# Antibody variants against a DUF2188 domain-containing protein

The target is a DUF2188 domain-containing protein from Pseudomonadaceae.

Target sequence: MWDESLTKRYHVSFVRDGREFEFEAEDESMSEARAWSHVARHLHIPTHDLRGYQKRYHTIRRNVEAHNVQDVSFRAVGAGD

Starting antibody Fv, numbered sequentially along each chain: VH: QVQLQESGPGLVKPSETLSLTCTVSGFSMSGNDIHWVRQAPGKGLEWLGVIDSIGDSDYNTPFTSRLTISVDTSKNQFSLKLSSVTAADTAVYYCARADNTPLDHWGQGTLVTVSS VL: EIVLTQSPDFQSVTPKEKVTITCRASQSVRPYLHWYQQKPDQSPKLLIKHASTLLSGIPSRFSGSGSGTDFTLTINSLEAEDAATYYCQQGEQQRITFGQGTKLEIK

Structure prediction before any mutation:
């Protein structure tokens, strides 16, 4: 039997223009690289190229940083509330 | 538990192709890049290249003509082929997981000796 | 290509002393500078990421500092088990690079 409960919820935090922001995201395998992708989507910064392929995570990080974003972090919902 | 394990022949003849496999477990390949790094005996670390789970790769410039890195997600495997080897390619070869760019988990490494 | 130059190449040190290893980048790597420890016949082990973030399980005597082009790894009170080679690595570019390494030996 396959397991439907692999997706988890996270608080994702970032700083932009000196201001702190936080939002919730879901991910099966959250990591620092994927947190930057969640921030990109939250801010409507493209994560896919014109052909429809997902950009490399390093490129996504650089594009998000170009929007004056820094200090991206995440924590599981319920951890350290 | 995150694990990476390199495998392949320990001895390769000059001019032939070195082939290695990195088998991974304990983490989703999605979100994690795999890097190949080698270390000649008594020398420092030399980056060879990187690949993601969808097969997008990049190689260190001196190796672009000889190196192919690939992925088979159905087998949790990454592969490295280095053609036209010489004694200078004798090294311990590592695969390592990156979360973005820090390499937070490394395989044990496998020694490949290029010798007649 | 971003070149990382470590200093010193080699240092023989007495236990309990403070040890400082530097890494200079040929261009800014912002905070994307990582430190590794490699003991003989072992794989490298990530100690510090993003210049100063200590990985879980790494002794608190290790610390990292710096940004831009100049970075430092510090071992506050050297222990015998810290004899190893240390490498810095930049993550500013997707084509990562390593410093040449710094070997620490115990007197």
């Amino acid at each position: 039997m396959w397991d439907e409960s692999l997706t988890k919820r996270y608080h994702v935090s970032f700083v932009r223009d000196g201001r702190e922001f936080e939002f919730e995201a879901e991910d099966e395998s959250m990591s620092e690289a994927r947190a930057w992708s969640h921030v990109a989507r939250h801010l409507h910064i493209p994560t896919h190229d014109l052909r429809g392929y997902q950009k490399r995570y390093h490129t996504i990080r650089r594009n998000v940083e170009a929007h004056n974003v820094q200090d991206v972090s995440f924590r599981a919902v319920g951890a350290g509330d | 538990q995150v694990q990476l394990q390199e495998s392949g022949p320990g001895l390769v003849k000059p001019s032939e192709t070195l082939s290695l496999t990195c088998t991974v477990s304990g983490f989703s390949m999605s979100g994690n890049d795999i890097h190949w790094v080698r270390q000649a005996p008594g020398k420092g670390l030399e980056w060879l290249g990187v690949i993601d789970s969808i097969g997008d790769s990049d190689y260190n410039t001196p190796f672009t003509s000889r190196l192919t890195i690939s992925v088979d997600t159905s087998k949790n495997q990454f592969s490295l082929k280095l053609s036209s080897v010489t004694a200078a390619d004798t090294a311990v070869y590592y695969c390592a997981r990156a979360d973005n760019t820090p390499l937070d988990h490394w395989g044990q490494g496998t020694l490949v000796t290029v010798s007649s | 290509e971003i070149v990382l130059t470590q200093s010193p190449d080699f240092q023989s040190v007495t236990p309990k002393e403070k040890v400082t290893i530097t890494c200079r980048a040929s261009q800014s790597v912002r905070p994307y500078l990582h430190w590794y420890q490699q003991k003989p016949d072992q794989s490298p082990k990530l100690l510090i990421k993003h210049a100063s973030t200590l990985l879980s399980g790494i002794p608190s005597r290790f610390s990292g500092s710096g940004s831009g082009t100049d970075f430092t790894l510090t071992i506050n009170s050297l222990e015998a088990e810290d004899a190893a080679t240390y490498y810095c690595q930049q993550g500013e570019q997707q084509r990562i690079t390593f410093g040449q390494g710094t070997k620490l030996e115990i007197k």

All structures and binding outcomes here are computed predictions, not experimental measurements.

## Step 1: VH G31D and VH D99E

Problem: VH G31 (CDR-H1) grazes target S31, A33, R34 and Y57. VH D99 (CDR-H3) hydrogen-bonds to target S31 and the backbone of E32 and A33. What do G31D and D99E do?

Solution: Predicted binding is reduced, so the start remains the baseline. No reliable pose emerges, but the longer glutamate may misalign those backbone bonds.

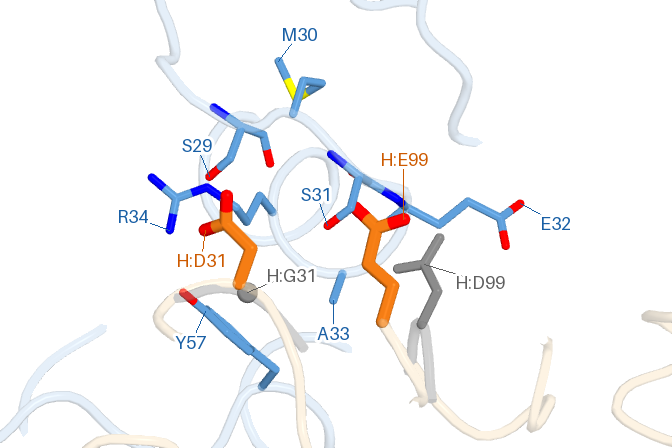
VH G31D and D99E overlaid on the baseline pose near target S31, E32, A33 and R34, with old side chains gray, new ones orange and target residues blue. Here and below, any dashes link polar atoms that lie close in one sampled model; the description keeps to bonds found in a majority of the models.

## Step 2: VH G31D and VH N100F

Problem: VH G31 makes only glancing contacts, while VH N100 (CDR-H3) rests against target R61. How does G31D fare alongside N100F?

Solution: The variant is predicted to bind worse, and its placement is uncertain. Either larger side chain could be responsible.

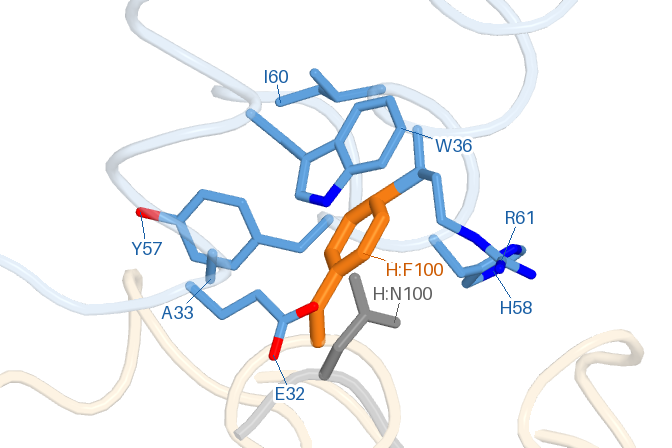
VH N100F near target A33, W36, Y57 and R61.

## Step 3: VH S28D and VH T101G

Problem: VH S28 (CDR-H1) brushes target S29, and VH T101 (CDR-H3) brushes target H58. Do S28D and T101G matter?

Solution: The pair is predicted to be deleterious. With no dependable pose, these faint contacts do not explain why.

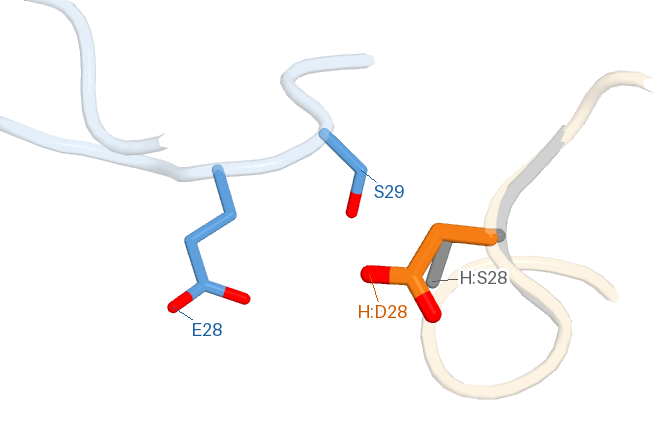
VH S28D overlaid on the baseline pose beside target E28 and S29.

## Step 4: VH D99T and VL G91S

Problem: VH D99 hydrogen-bonds to target S31, E32 and A33, and the backbone of VL G91 (CDR-L3) to target R61. What follows from D99T and G91S?

Solution: The modelled interface deteriorates, leaving the pose unresolved. Threonine may replace the carboxylate poorly, or serine may crowd a site suited to glycine.

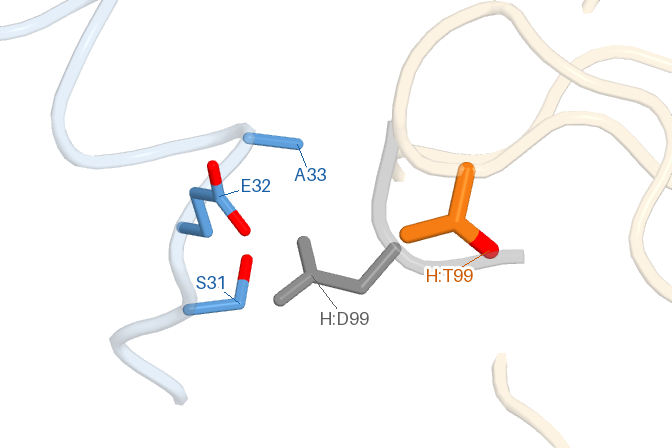
VH D99T beside target S31, E32 and A33.

## Step 5: VH N100W and VL Y32K

Problem: VH N100 touches target R61. VL Y32 (CDR-L1) lies against target R61 and E65, hydrogen-bonding to both. How do N100W and Y32K compare with the baseline?

Solution: They are predicted to be damaging, and give no trustworthy pose. Tryptophan's bulk or the loss of the tyrosine ring could be the cause.

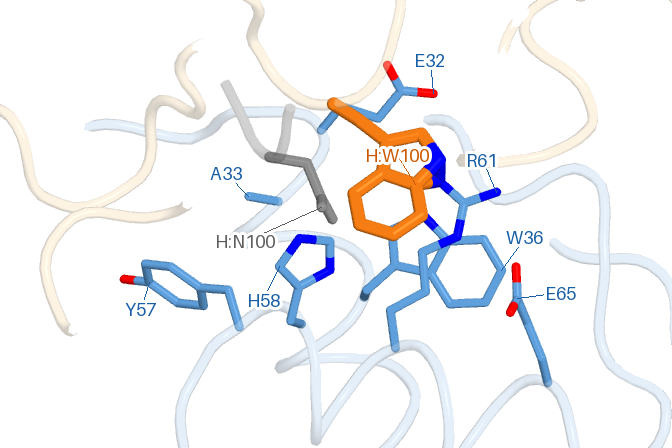
VH N100W among target W36, Y57, H58 and R61.

## Step 6: VL Q93S and VL Q94E

Problem: In CDR-L3, VL Q93 grazes target H58, while VL Q94 contacts H58 and hydrogen-bonds to target R56. What happens with Q93S and Q94E?

Solution: Predicted binding is improved, and both changes enter the baseline. VL E94 and VH D52 form salt bridges with target R56, which may outweigh a lost hydrogen bond between VL Y32 and target R61. The serine's share is unknown.

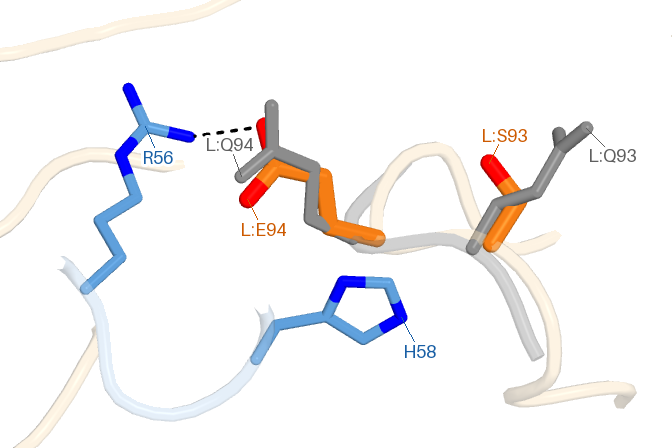
VL Q93S and Q94E beside target R56 and H58.

## Step 7: VH T101S and VL E94Q

Problem: VH T101 lightly touches target H58 and R61, and VL E94 pairs with target R56. What if T101S accompanies the reversal E94Q?

Solution: The modelled interface improves, making this the baseline. VL Q94 hydrogen-bonds to target R56 and makes a backbone bond with H58, while VL E92 loses one. VH S101 just reaches target R61. The smaller serine may ease the fit, and a charge at VL 94 appears dispensable.

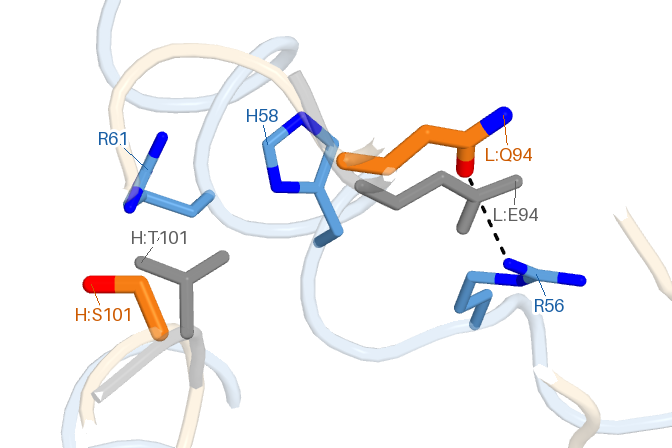
VL E94Q and VH T101S near target R56, H58 and R61.

## Step 8: VH N100L and VH P102Y

Problem: VH N100 now contacts target A33 and hydrogen-bonds to R61, while VH P102 (CDR-H3) skims target E32. What do N100L and P102Y do?

Solution: Together they are predicted to be advantageous, and both are kept. VH L100 nestles against target A33, W36, Y57 and R61, and VH Y102 hydrogen-bonds to target E32. Leucine plausibly suits this largely nonpolar patch, though either change may contribute.

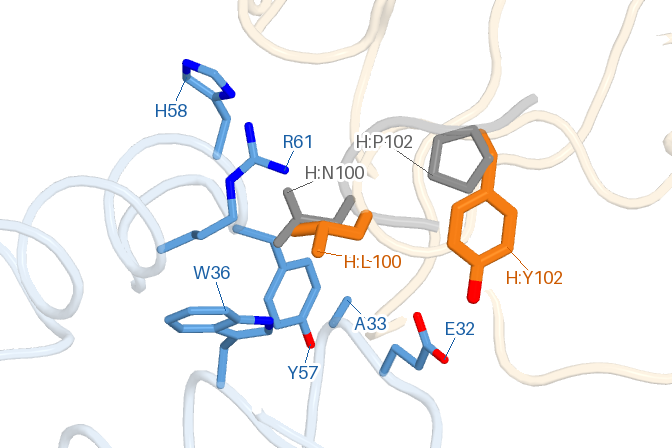
VH N100L and P102Y with target E32, A33, W36, Y57 and R61.

## Step 9: VH L100E and VL Q94D

Problem: VH L100 sits against target A33, W36, Y57 and R61, and VL Q94 hydrogen-bonds to target R56. How do the acidic changes L100E and Q94D fare?

Solution: Predicted binding is sharply reduced, although VL D94 forms a salt bridge with target R56. VH E100 keeps only the packing against target Y57 and approaches the negative E32. Lost packing and repulsion probably dominate.

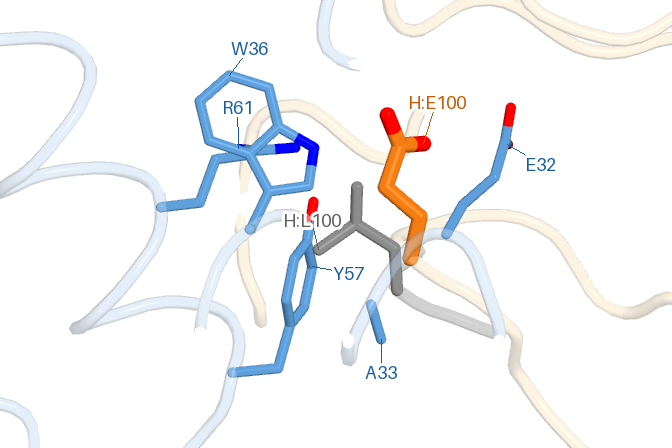
VH L100E near target E32, W36 and Y57.

## Step 10: VH L100V and VL R30N

Problem: VH L100 reaches the rings of target W36 and Y57, and VL R30 (CDR-L1) forms a salt bridge with target E65. What comes of L100V and R30N?

Solution: This variant is predicted to bind worse. VH V100 retains only target A33 and R61, and VL N30 has no lasting contact. Valine seems too short, but the missing salt bridge may also count.

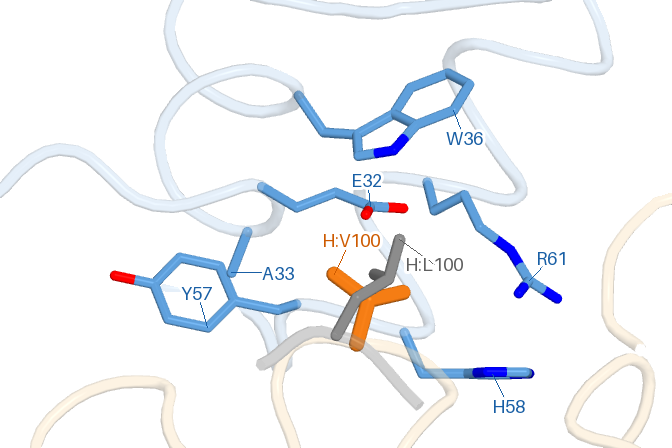
VH L100V near target A33, W36, Y57 and R61.

## Step 11: VH G26D and VL Y32K

Problem: VH G26 (CDR-H1) has no persistent target contact. VL Y32 lies against target R61 and hydrogen-bonds to E65. What is the effect of G26D with Y32K?

Solution: The pair is predicted to be severely damaging, with no reliable pose. Losing the tyrosine is the likelier cause, since only it engages the target in the baseline.

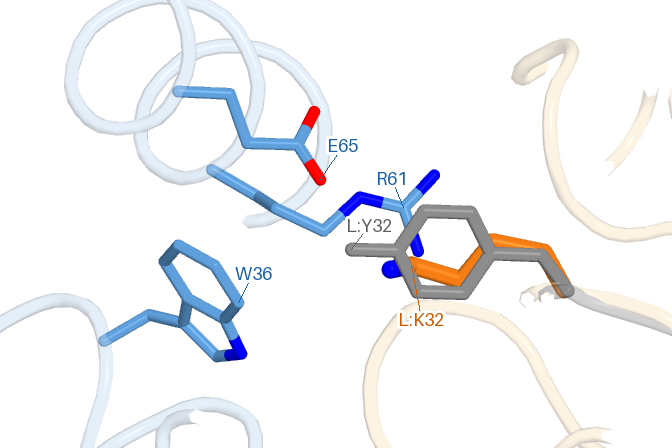
VL Y32K overlaid on the baseline pose near target W36, R61 and E65.

## Step 12: VH Y102L and VL E92R

Problem: VH Y102 hydrogen-bonds to target E32, and VL E92 (CDR-L3) makes backbone hydrogen bonds with target H58 and R61. How do Y102L and the charge reversal E92R fare?

Solution: They are predicted to be beneficial and join the baseline. VL R92 takes over from VL R30 in pairing with target E65, despite the nearby positive R61. VH L102 only grazes target E32, but VH L100 gains packing, and VH S101 a hydrogen bond, with target H58. These gains may together outweigh the losses.

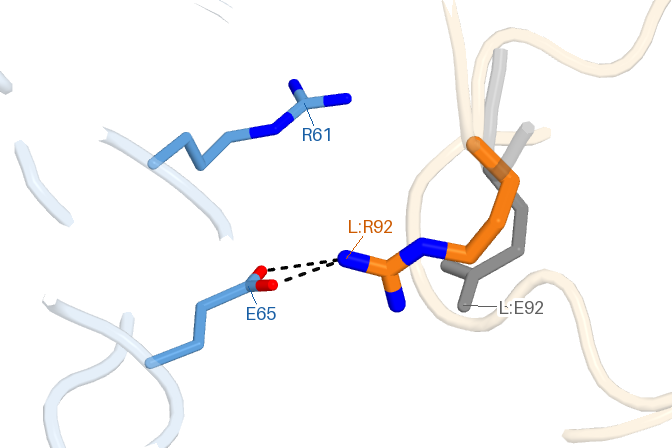
VL E92R beside target R61 and E65.

## Step 13: VH D99N and VL Y32W

Problem: VH D99 hydrogen-bonds to the backbone of target E32 and A33, and VL Y32 contacts target R61 and E65. What do the conservative changes D99N and Y32W do?

Solution: The modelled interface deteriorates greatly, and placement becomes uncertain. Neutral asparagine may hold the backbone amides less well, or tryptophan may not fit tyrosine's site.

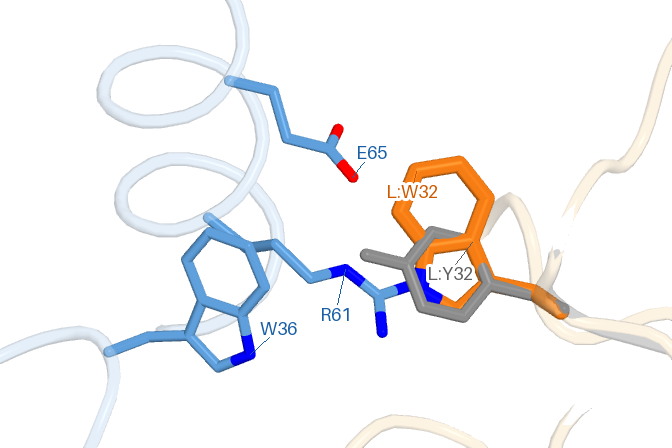
VL Y32W overlaid on the baseline pose near target W36, R61 and E65.

## Step 14: VH G31D and VL Y32N

Problem: VH G31 brushes target A33 and Y57, while the VL Y32 ring rests on target R61 and E65. What follows from G31D with Y32N?

Solution: The variant is predicted to bind far worse, even though VH D31 gains a salt bridge with target R34 and a hydrogen bond to Y57. VL N32 hydrogen-bonds to target R61 but loses the packing and the E65 bond. That loss is a likely cause, although G31D may share the blame.

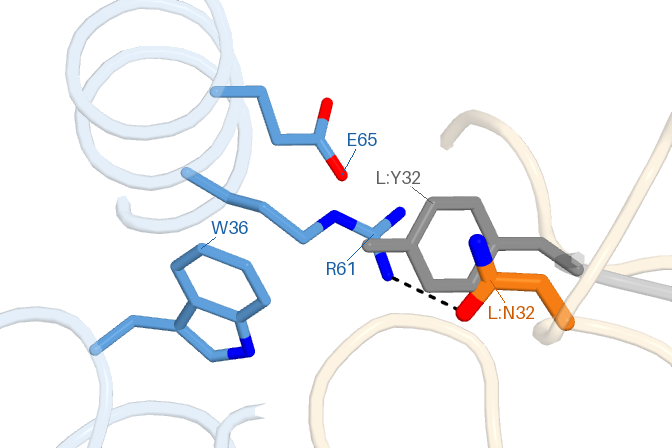
VL Y32N with target W36, R61 and E65.

## Step 15: VH D99K and VL S93L

Problem: VH D99 accepts hydrogen bonds from the backbone of target E32 and A33, and VL S93 skims target H58. How do D99K and S93L fare?

Solution: They are predicted to be strongly deleterious, leaving no dependable pose. Lysine's charged amine cannot accept those bonds, a plausible cause, though the leucine's effect is not isolated.

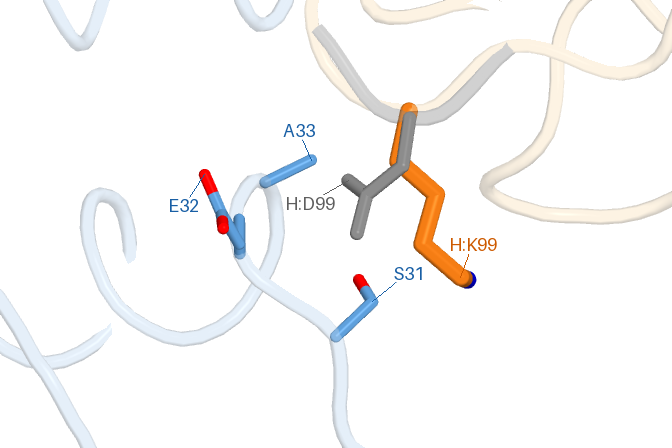
VH D99K overlaid on the baseline pose beside target S31, E32 and A33.

## Step 16: VH D56Q and VL S93G

Problem: VH D56 (CDR-H2) forms a salt bridge with target R56, and VL S93 has only slight contact with target H58. What do D56Q and S93G do?

Solution: Predicted binding is essentially unchanged, and the baseline stays. VH Q56 hydrogen-bonds to target R56, and VL G93 still grazes H58. Other aspartates around that arginine may make one charge expendable.

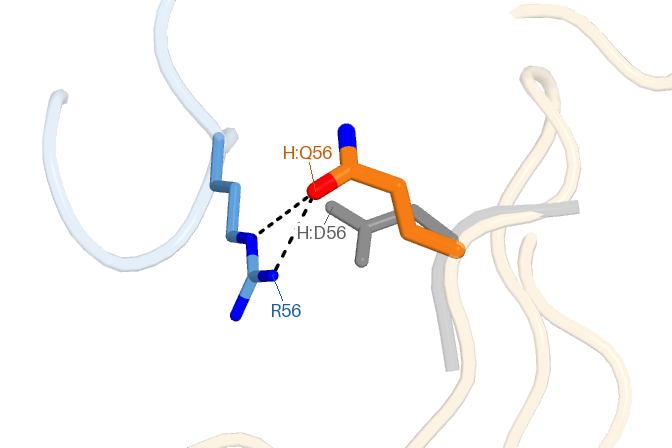
VH D56Q beside target R56.

## The final design

The best design is the baseline from step 12, with VH N100L, T101S and P102L plus VL E92R and Q93S relative to the start. It is predicted to bind far better than the start, with a confidently modelled interface.

Final sequence: VH: QVQLQESGPGLVKPSETLSLTCTVSGFSMSGNDIHWVRQAPGKGLEWLGVIDSIGDSDYNTPFTSRLTISVDTSKNQFSLKLSSVTAADTAVYYCARADLSLLDHWGQGTLVTVSS VL: EIVLTQSPDFQSVTPKEKVTITCRASQSVRPYLHWYQQKPDQSPKLLIKHASTLLSGIPSRFSGSGSGTDFTLTINSLEAEDAATYYCQQGRSQRITFGQGTKLEIK

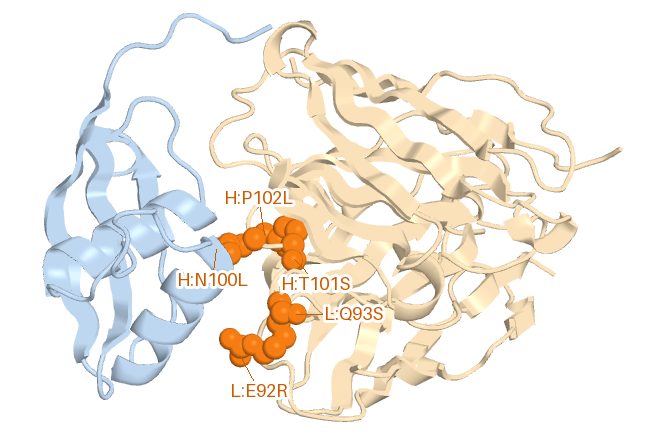
The final complex, with the target pale blue, the binder pale orange and side chains that differ from the start as orange spheres.

## What this target wants from a binder

The predictions favor aspartate at VH 99, facing the helix backbone at target E32 and A33, and leucine at VH 100, reaching target W36 and Y57. They also favor tyrosine at VL 32, against target R61 and E65.

Polar contacts surround this modelled core. VH D33, D52 and D56 pair with target R56, VL framework K49 with target E32, and VL R92 with target E65. VH S101 hydrogen-bonds to target H58, and the VL G91 backbone to target R61.

Variants that replace VH D99 or VL Y32, carry VH G31D, or put glutamate, valine, phenylalanine or tryptophan at VH 100 are all predicted to bind worse. Because the changes come in pairs, these warnings are firmest where they recur. The predictions also discourage giving up core packing for a new salt bridge.